The target is the DNA polymerase beta domain protein region from Flexistipes.

Target sequence: MPAAKNELTKEQILQYLREHKKELYEKYGVRKIGLFGSYARGNKSENSDIDLLLELEKPLGFAFVDLCDYLEKILNHNVDVLTPPMLQHNPELWEDVQEDIVNV

Starting minibinder sequence: SNRPLYIKPFVPYMMDQFSVEEIKQEMVEALDKLGVDTEDMRELKKLIRKENNEDTQKDLIYEIASFLRNKEKDKEAFIEKLLEIIKENGQ

Here is the predicted structure of the unmutated complex.
């Protein structure tokens, strides 16, 4: 039987993020984590990226890329990460986030 | 071709959250982590520290973020590309 590569559920994502919340804060200044998009809705699509909204204690420069890599490692899945300033620059993204957000 | 969602808003985010001087510092620090000590890298860092054009900075930010995100391996080609961006936009 093929491996169930995309059986990652909303509840498992939330659990993994909660388990790493202290380290995310200490390494990258992540204060709040929200899940949105297809995984927050429970609408499974194989190979869908996990959409995360992160509130940062202070802006990250290129360390933001390191943060994304870290999240992909702990979730073993591709992520797309937004921050509130990024939403301010792209208000069309607010609709997707506000309707679906699940706090971690 | 790229992973677009966070890369796309990343450049405006950097330009909004950081001053021109802070962007220079961020780029130099990112390049330092590559561990390359060549004449081209030293020239690149000097030019980045003098680069005040925001459109050039946007192009550099995009290329650096893309290189890091895609885990590209050819560091020398990457450095040459960044040098080209500065020299052509600053002509």
């Amino acid at each position: 039987m093929p491996a169930a590569k995309n059986e990652l559920t909303k509840e498992q994502i939330l659990q993994y993020l909660r388990e790493h919340k202290k380290e995310l804060y200490e390494k990258y200044g992540v204060r709040k984590i929200g899940l949105f998009g297809s995984y927050a809705r429970g609408n499974k699509s194989e190979n869908s990226d996990i959409d995360l909204l992160l509130e940062l204690e202070k802006p990250l420069g290129f360390a933001f890329v390191d943060l994304c890599d870290y999240l992909e490692k702990i979730l073993n899945h591709n992520v797309d990460v937004l921050t509130p300033p990024m939403l301010q620059h792209n208000p069309e993204l607010w609709e997707d986030v506000q309707e679906d957000i699940v706090n971690v | 071709s790229n992973r677009p969602l966070y890369i796309k808003p990343f450049v405006p985010y950097m330009m909004d959250q950081f001053s021109v001087e802070e962007i220079k510092q961020e780029m130099v620090e990112a390049l330092d982590k590559l561990g390359v000590d060549t004449e081209d890298m030293r020239e690149l860092k000097k030019l980045i520290r003098k680069e005040n054009n925001e459109d050039t900075q946007k192009d550099l930010i995009y290329e650096i973020a893309s290189f890091l995100r895609n885990k590209e391996k050819d560091k020398e080609a990457f450095i040459e590309k960044l040098l080209e961006i500065i020299k052509e936009n600053g002509q």

All structures and binding effects here are computed rather than measured, and they may be mistaken.

## Candidate 1: positions 16 and 71

Asp16Gly and Lys71Glu, within the binding region of the binder, are predicted to disfavor binding. Gly16 loses the aspartate's contact with target His89, and the charge reversal at 71 removes a salt bridge to target Asp69. Either loss could be responsible. The starting design remains the reference.

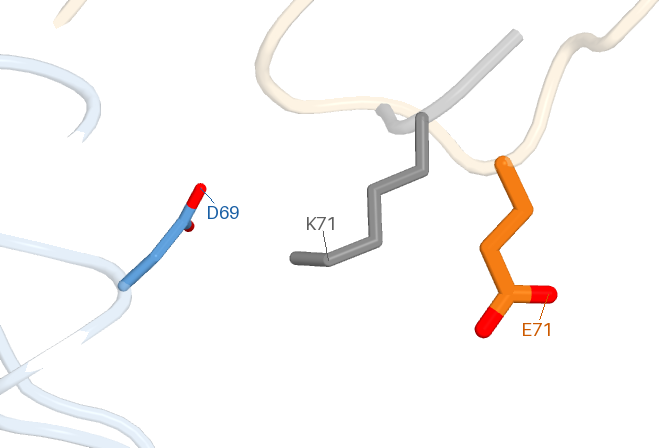
Lys71Glu near target Asp69, with the old side chain gray, the new one orange and target residues blue. Dashes in these pictures mark polar contacts in a single prediction; only those that persist from model to model count as bonds in the text.

## Candidate 2: position 9

With Pro9Leu, the predicted interface is better than that of the reference. Proline rests against target Met86, whereas leucine brushes target Leu82, Met86, Leu87 and Asn90. Binder Asp16 also trades its contact with target His89 for a hydrogen bond to Gln88. Leucine may suit this largely nonpolar patch, or ease the first helix by replacing proline. This candidate becomes the reference.

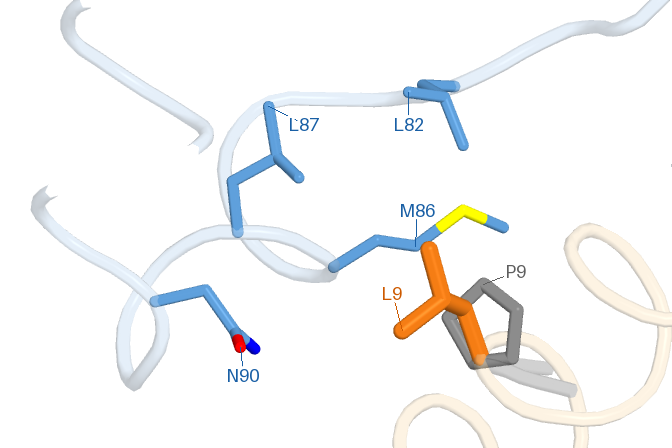
Pro9Leu with target Leu82, Met86, Leu87 and Asn90.

## Candidate 3: positions 38 and 65

With the reference as the baseline, Thr38Ser and Ala65Met leave predicted affinity about level. Loop position 38 makes no lasting target contact with either residue. In the fourth helix, Ala65 only grazes target Phe62, while methionine lies against both Phe62 and Val65. The added contact brings no evident gain, and neither edit is kept.

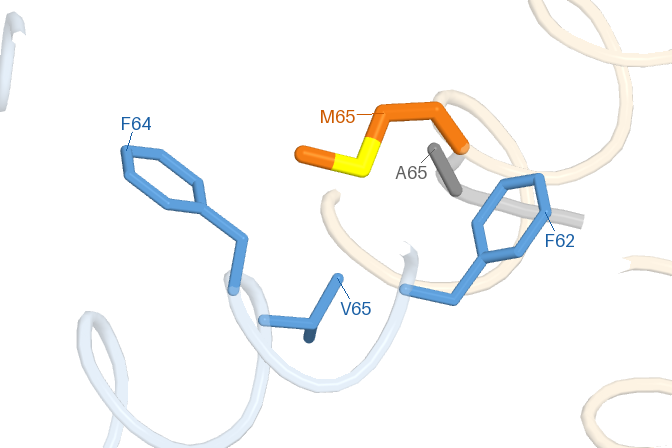
Ala65Met with target Phe62, Phe64 and Val65.

## Candidate 4: positions 18 and 30

Phe18Trp and Ala30Asn are predicted to disfavor binding strongly. Binder Phe18, in a loop, covers target Pro59, Leu60 and Gly61. Tryptophan misses Leu60, and binder Tyr13 loses its hydrogen bond to that residue's backbone. Asn30 still meets target Phe62, but sets a polar amide against the ring. Bulk or polarity could be at fault, and the reference stands.

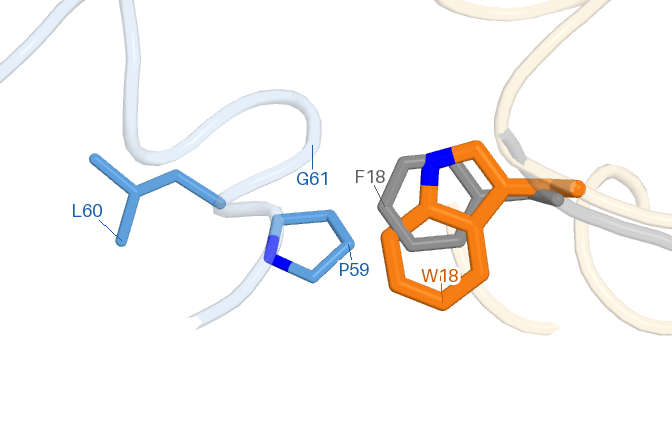
Phe18Trp with target Pro59, Leu60 and Gly61.

## Candidate 5: positions 27 and 65

The modelled interface for Met27Leu with Ala65Met is about equal to that of the reference. Leucine in the second helix preserves the contact with target Phe62. Met65 reaches target Val65, while binder Leu68 loses touch with Phe62. Nonpolar contact seems merely redistributed, and both edits are dropped.

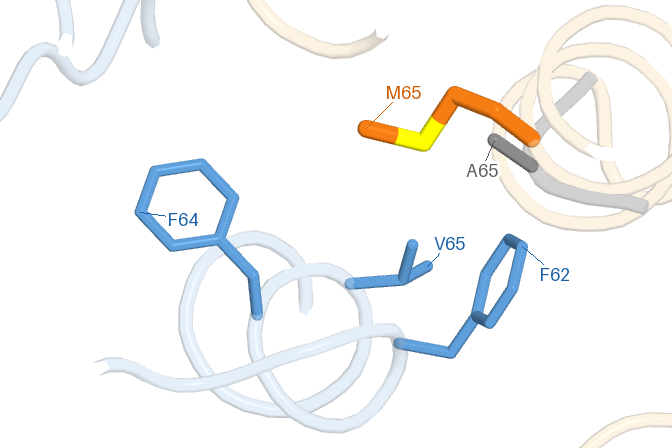
Ala65Met beside target Phe62, Phe64 and Val65.

## Candidate 6: position 18

Relative to the reference, Phe18Tyr sharply lowers predicted affinity. Tyrosine gains a hydrogen bond to the backbone of target Gly61 but gives up Leu60. As with tryptophan, binder Tyr13 loses its backbone partner, and binder Gln17 and Glu26 part from target Pro85 and Gly61, respectively. One added hydroxyl apparently unsettles a close fit, so Phe18 stays.

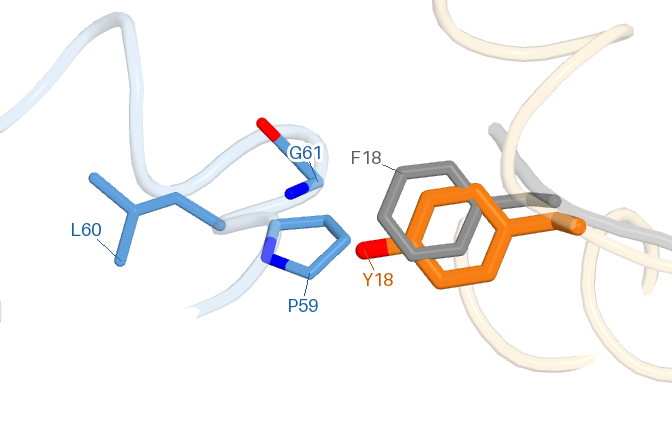
Phe18Tyr with target Pro59, Leu60 and Gly61.

## Candidate 7: positions 1 and 2

Ser1Arg and Asn2Lys, at the binder's N-terminus, have a neutral predicted influence on binding. The original residues skim target Asp49, and Asn2 also skims target Asp80. Neither basic replacement finds a steady partner among these acids, perhaps because the chain end is mobile. The reference is unchanged.

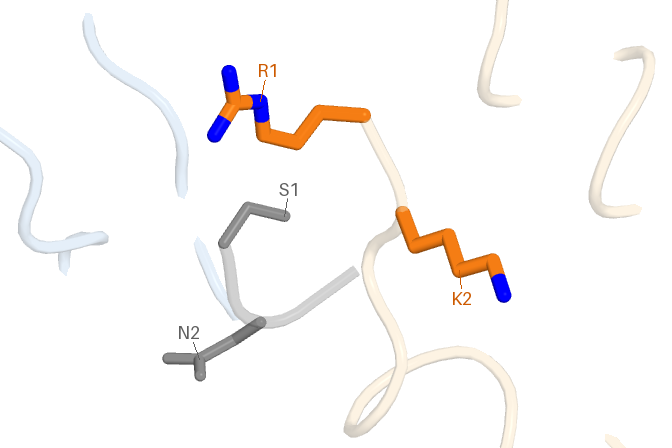
Asn2Lys and Ser1Arg, with the old binder laid onto the new pose and no target residue close enough to draw.

## Candidate 8: positions 3 and 69

For Arg3Glu with Arg69Ile, the predicted interface roughly matches that of the reference. Position 3 loses a salt bridge to target Glu72 and a hydrogen bond to Asn78. Ile69 retains target Val65 but forfeits salt bridges to Asp69 and Glu72 and a hydrogen bond to the Val79 backbone. New hydrogen bonds from the backbone of binder Leu5 and Tyr6 to target Asp80 may compensate. Both arginines stay.

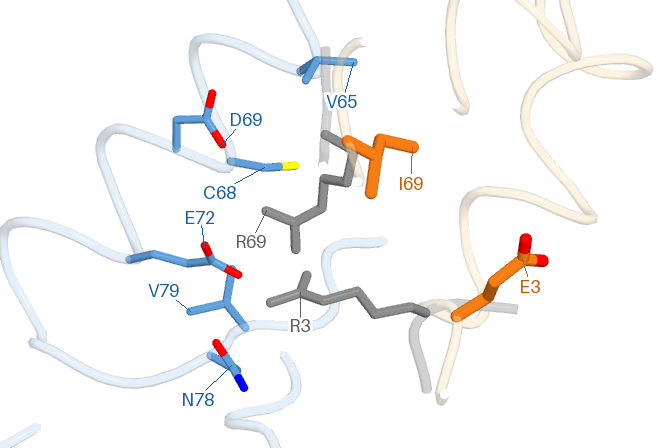
Arg69Ile and Arg3Glu with target Val65, Cys68, Asp69, Glu72, Asn78 and Val79.

## Candidate 9: positions 1 and 10

Against the reference, Ser1Phe and Phe10Met lower predicted affinity. Phe1 finds no steady partner. In the first helix, Phe10 contacts target Gly61, Phe62 and Phe64, and methionine exchanges Gly61 for Val65. Binder Arg69 also loses its hold on target Val65 and Val79. A ring may fit better among the target's phenylalanines, though the edits are not separated. Neither is kept.

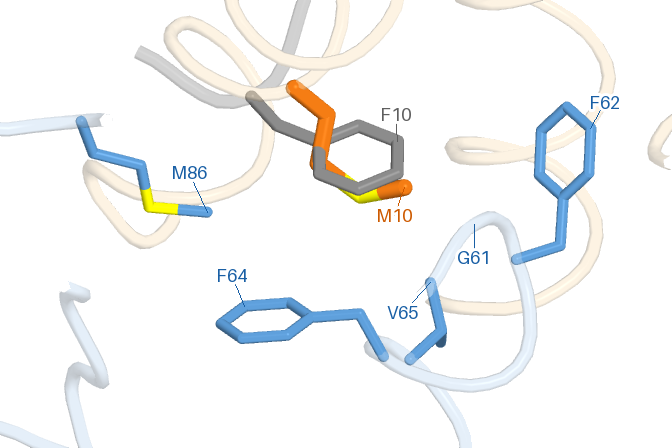
Phe10Met with target Gly61, Phe62, Phe64, Val65 and Met86.

## Candidate 10: positions 18 and 61

Phe18Ala and Ile61Ser, both within the binding region, are expected to disfavor binding heavily. Alanine leaves the target's Pro59–Gly61 loop, and serine only grazes target Phe62, which isoleucine holds closely. Hydrogen bonds to target Leu60 and Gln88 also disappear. Stripping nonpolar surface from two sites plausibly explains the drop, and the reference stands.

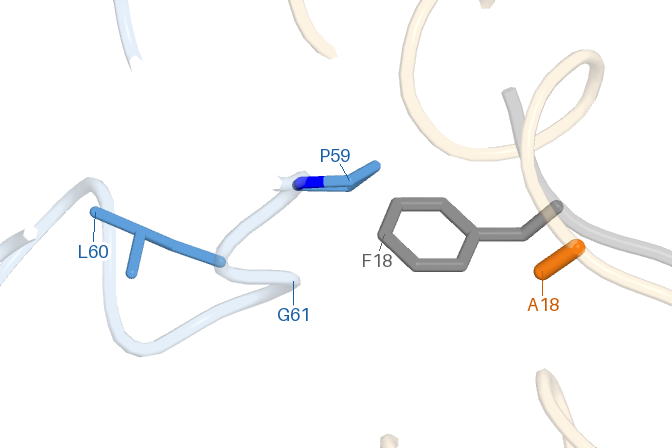
Phe18Ala with target Pro59, Leu60 and Gly61.

## Candidate 11: position 68

With Leu68Ala, the computed interface is about as good as that of the reference. Leucine in the fourth helix contacts target Phe62 and Val65, while alanine retains just a light touch on Val65. The position seems peripheral, perhaps because other binder residues still surround Phe62. The edit is not carried forward.

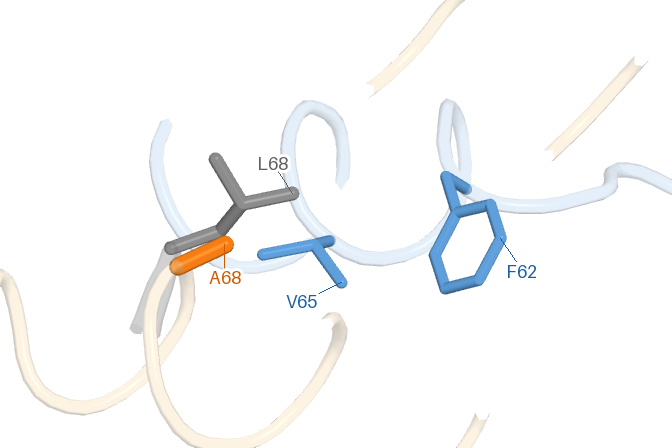
Leu68Ala with target Phe62 and Val65.

## Candidate 12: positions 9 and 80

Taking the reference as the baseline, Leu9Ala and Glu80Gln reduce predicted affinity. Position 80, in the fifth helix, has no lasting target contact either way. Ala9 meets only target Met86, as proline does, and binder Asp16 returns from target Gln88 to His89. This reversion suggests that leucine's reach matters, beyond the removal of proline. Both edits are dropped.

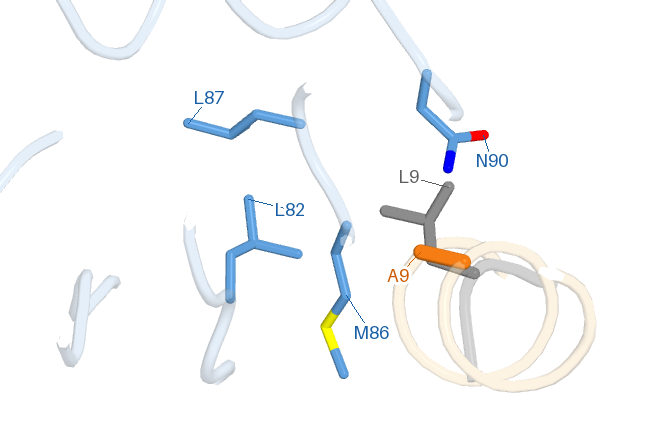
Leu9Ala with target Leu82, Met86, Leu87 and Asn90.

## Candidate 13: positions 9 and 18

Leu9Phe and Phe18Ile are predicted to disfavor binding. Phe9 makes firmer contacts than leucine, against target Leu82, Met86 and Leu93, but Ile18 only skims the Pro59–Gly61 loop. The earlier results at 18 make isoleucine the likelier cause, leaving the worth of Phe9 open. The reference holds.

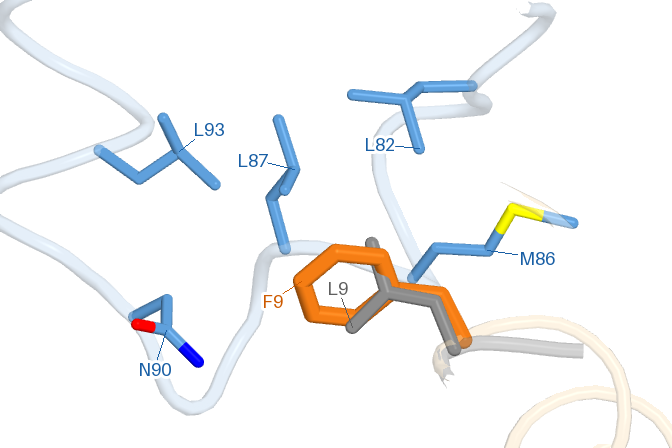
Leu9Phe with target Leu82, Met86, Leu87, Asn90 and Leu93.

## Candidate 14: positions 65 and 80

The predicted interface for Ala65Met with Glu80Lys is better than that of the reference. Methionine again extends to target Phe62 and Val65, and Lys80 has no steady partner. Binder Arg69 shifts toward target Cys68, losing Val65 and the Asp69 salt bridge. Since Met65 appears in two neutral candidates, the contacts do not explain the gain, though added positive charge might suit the target's acidic residues. This candidate becomes the reference.

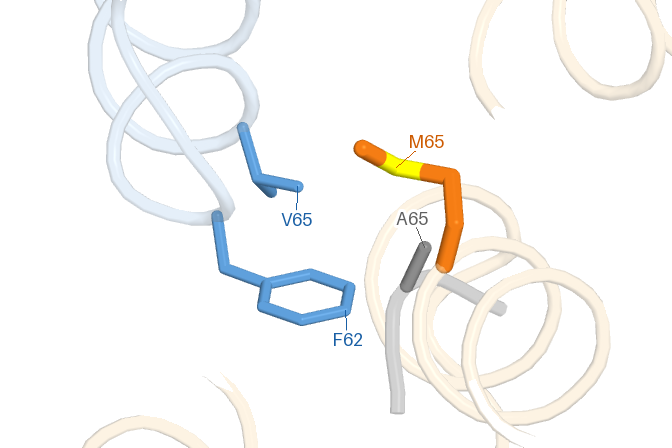
Ala65Met with target Phe62 and Val65.

## Candidate 15: positions 1 and 13

Ser1His and Tyr13Val keep predicted affinity near the reference baseline. His1 only brushes target Asp49. In the first helix, valine retains target Pro85 and Met86 and adds His89, but gives up Pro59 and Leu60, including the backbone hydrogen bond. The tyrosine thus seems dispensable, although neither edit is adopted.

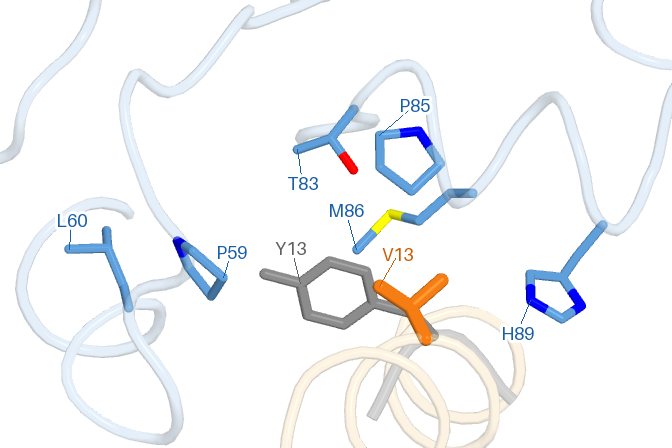
Tyr13Val with target Pro59, Leu60, Thr83, Pro85, Met86 and His89.

## Candidate 16: positions 13 and 17

Tyr13Ala and Gln17Glu, within the binding region, are predicted to favor binding. Alanine keeps only target Pro85 and Met86, while position 17 adds Pro85 to its contact with Pro59. Binder Ser1 and Arg3 gain polar links to target Asp49, Val79 and Asp80, as binder Phe10 leaves target Gly61 and Phe62. The smaller side chain may let the helix settle differently, but neither edit is isolated. Both are kept.

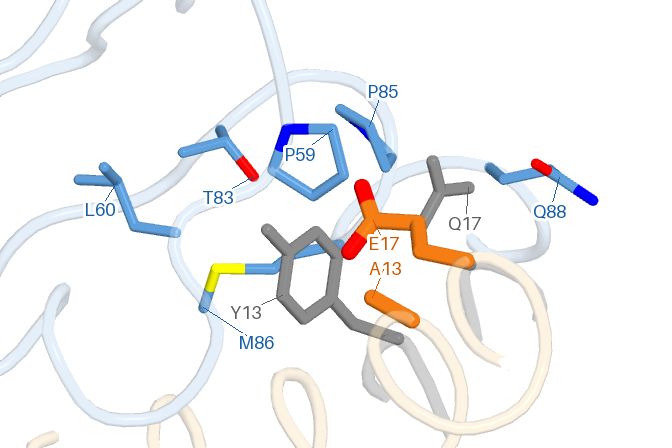
Tyr13Ala and Gln17Glu with target Pro59, Leu60, Thr83, Pro85, Met86 and Gln88.

## What the target wants

Candidate 16 is the best overall, carrying Pro9Leu, Tyr13Ala, Gln17Glu, Ala65Met and Glu80Lys. It is predicted to bind far better than the starting design, with a confidently modelled interface.

Final sequence: SNRPLYIKLFVPAMMDEFSVEEIKQEMVEALDKLGVDTEDMRELKKLIRKENNEDTQKDLIYEIMSFLRNKEKDKEAFIKKLLEIIKENGQ

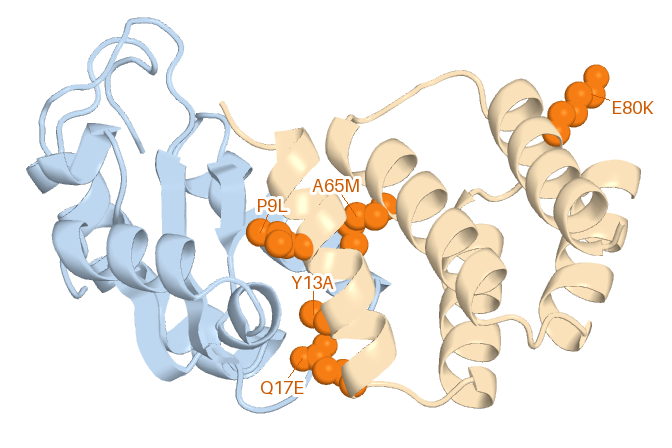
The final complex, with the target pale blue, the binder pale orange and side chains that differ from the start as orange spheres.

The predictions favor a largely nonpolar enclosure for target Phe62, formed by binder Met14, Met27, Ala30, Ile61, Ile64 and Met65, with Glu26 bonding to its backbone. They favor phenylalanine at binder position 18, against the target's Pro59–Gly61 loop, and more tentatively at 10, against target Phe64. Near target Pro85 and Met86, they favor leucine at 9 and a small residue at 13 paired with Glu17.

Binder Arg3, Lys33, Arg69 and Lys71 meet the target's acidic residues, although the two arginines can be replaced together at little predicted cost. Positions 1, 2 and 68 appear tolerant.

The predictions argue most clearly against replacing Phe18, even with tyrosine. Polar residues at 30 or 61, an acid at 71 and alanine at 9 also warrant caution, though each appears only alongside another edit.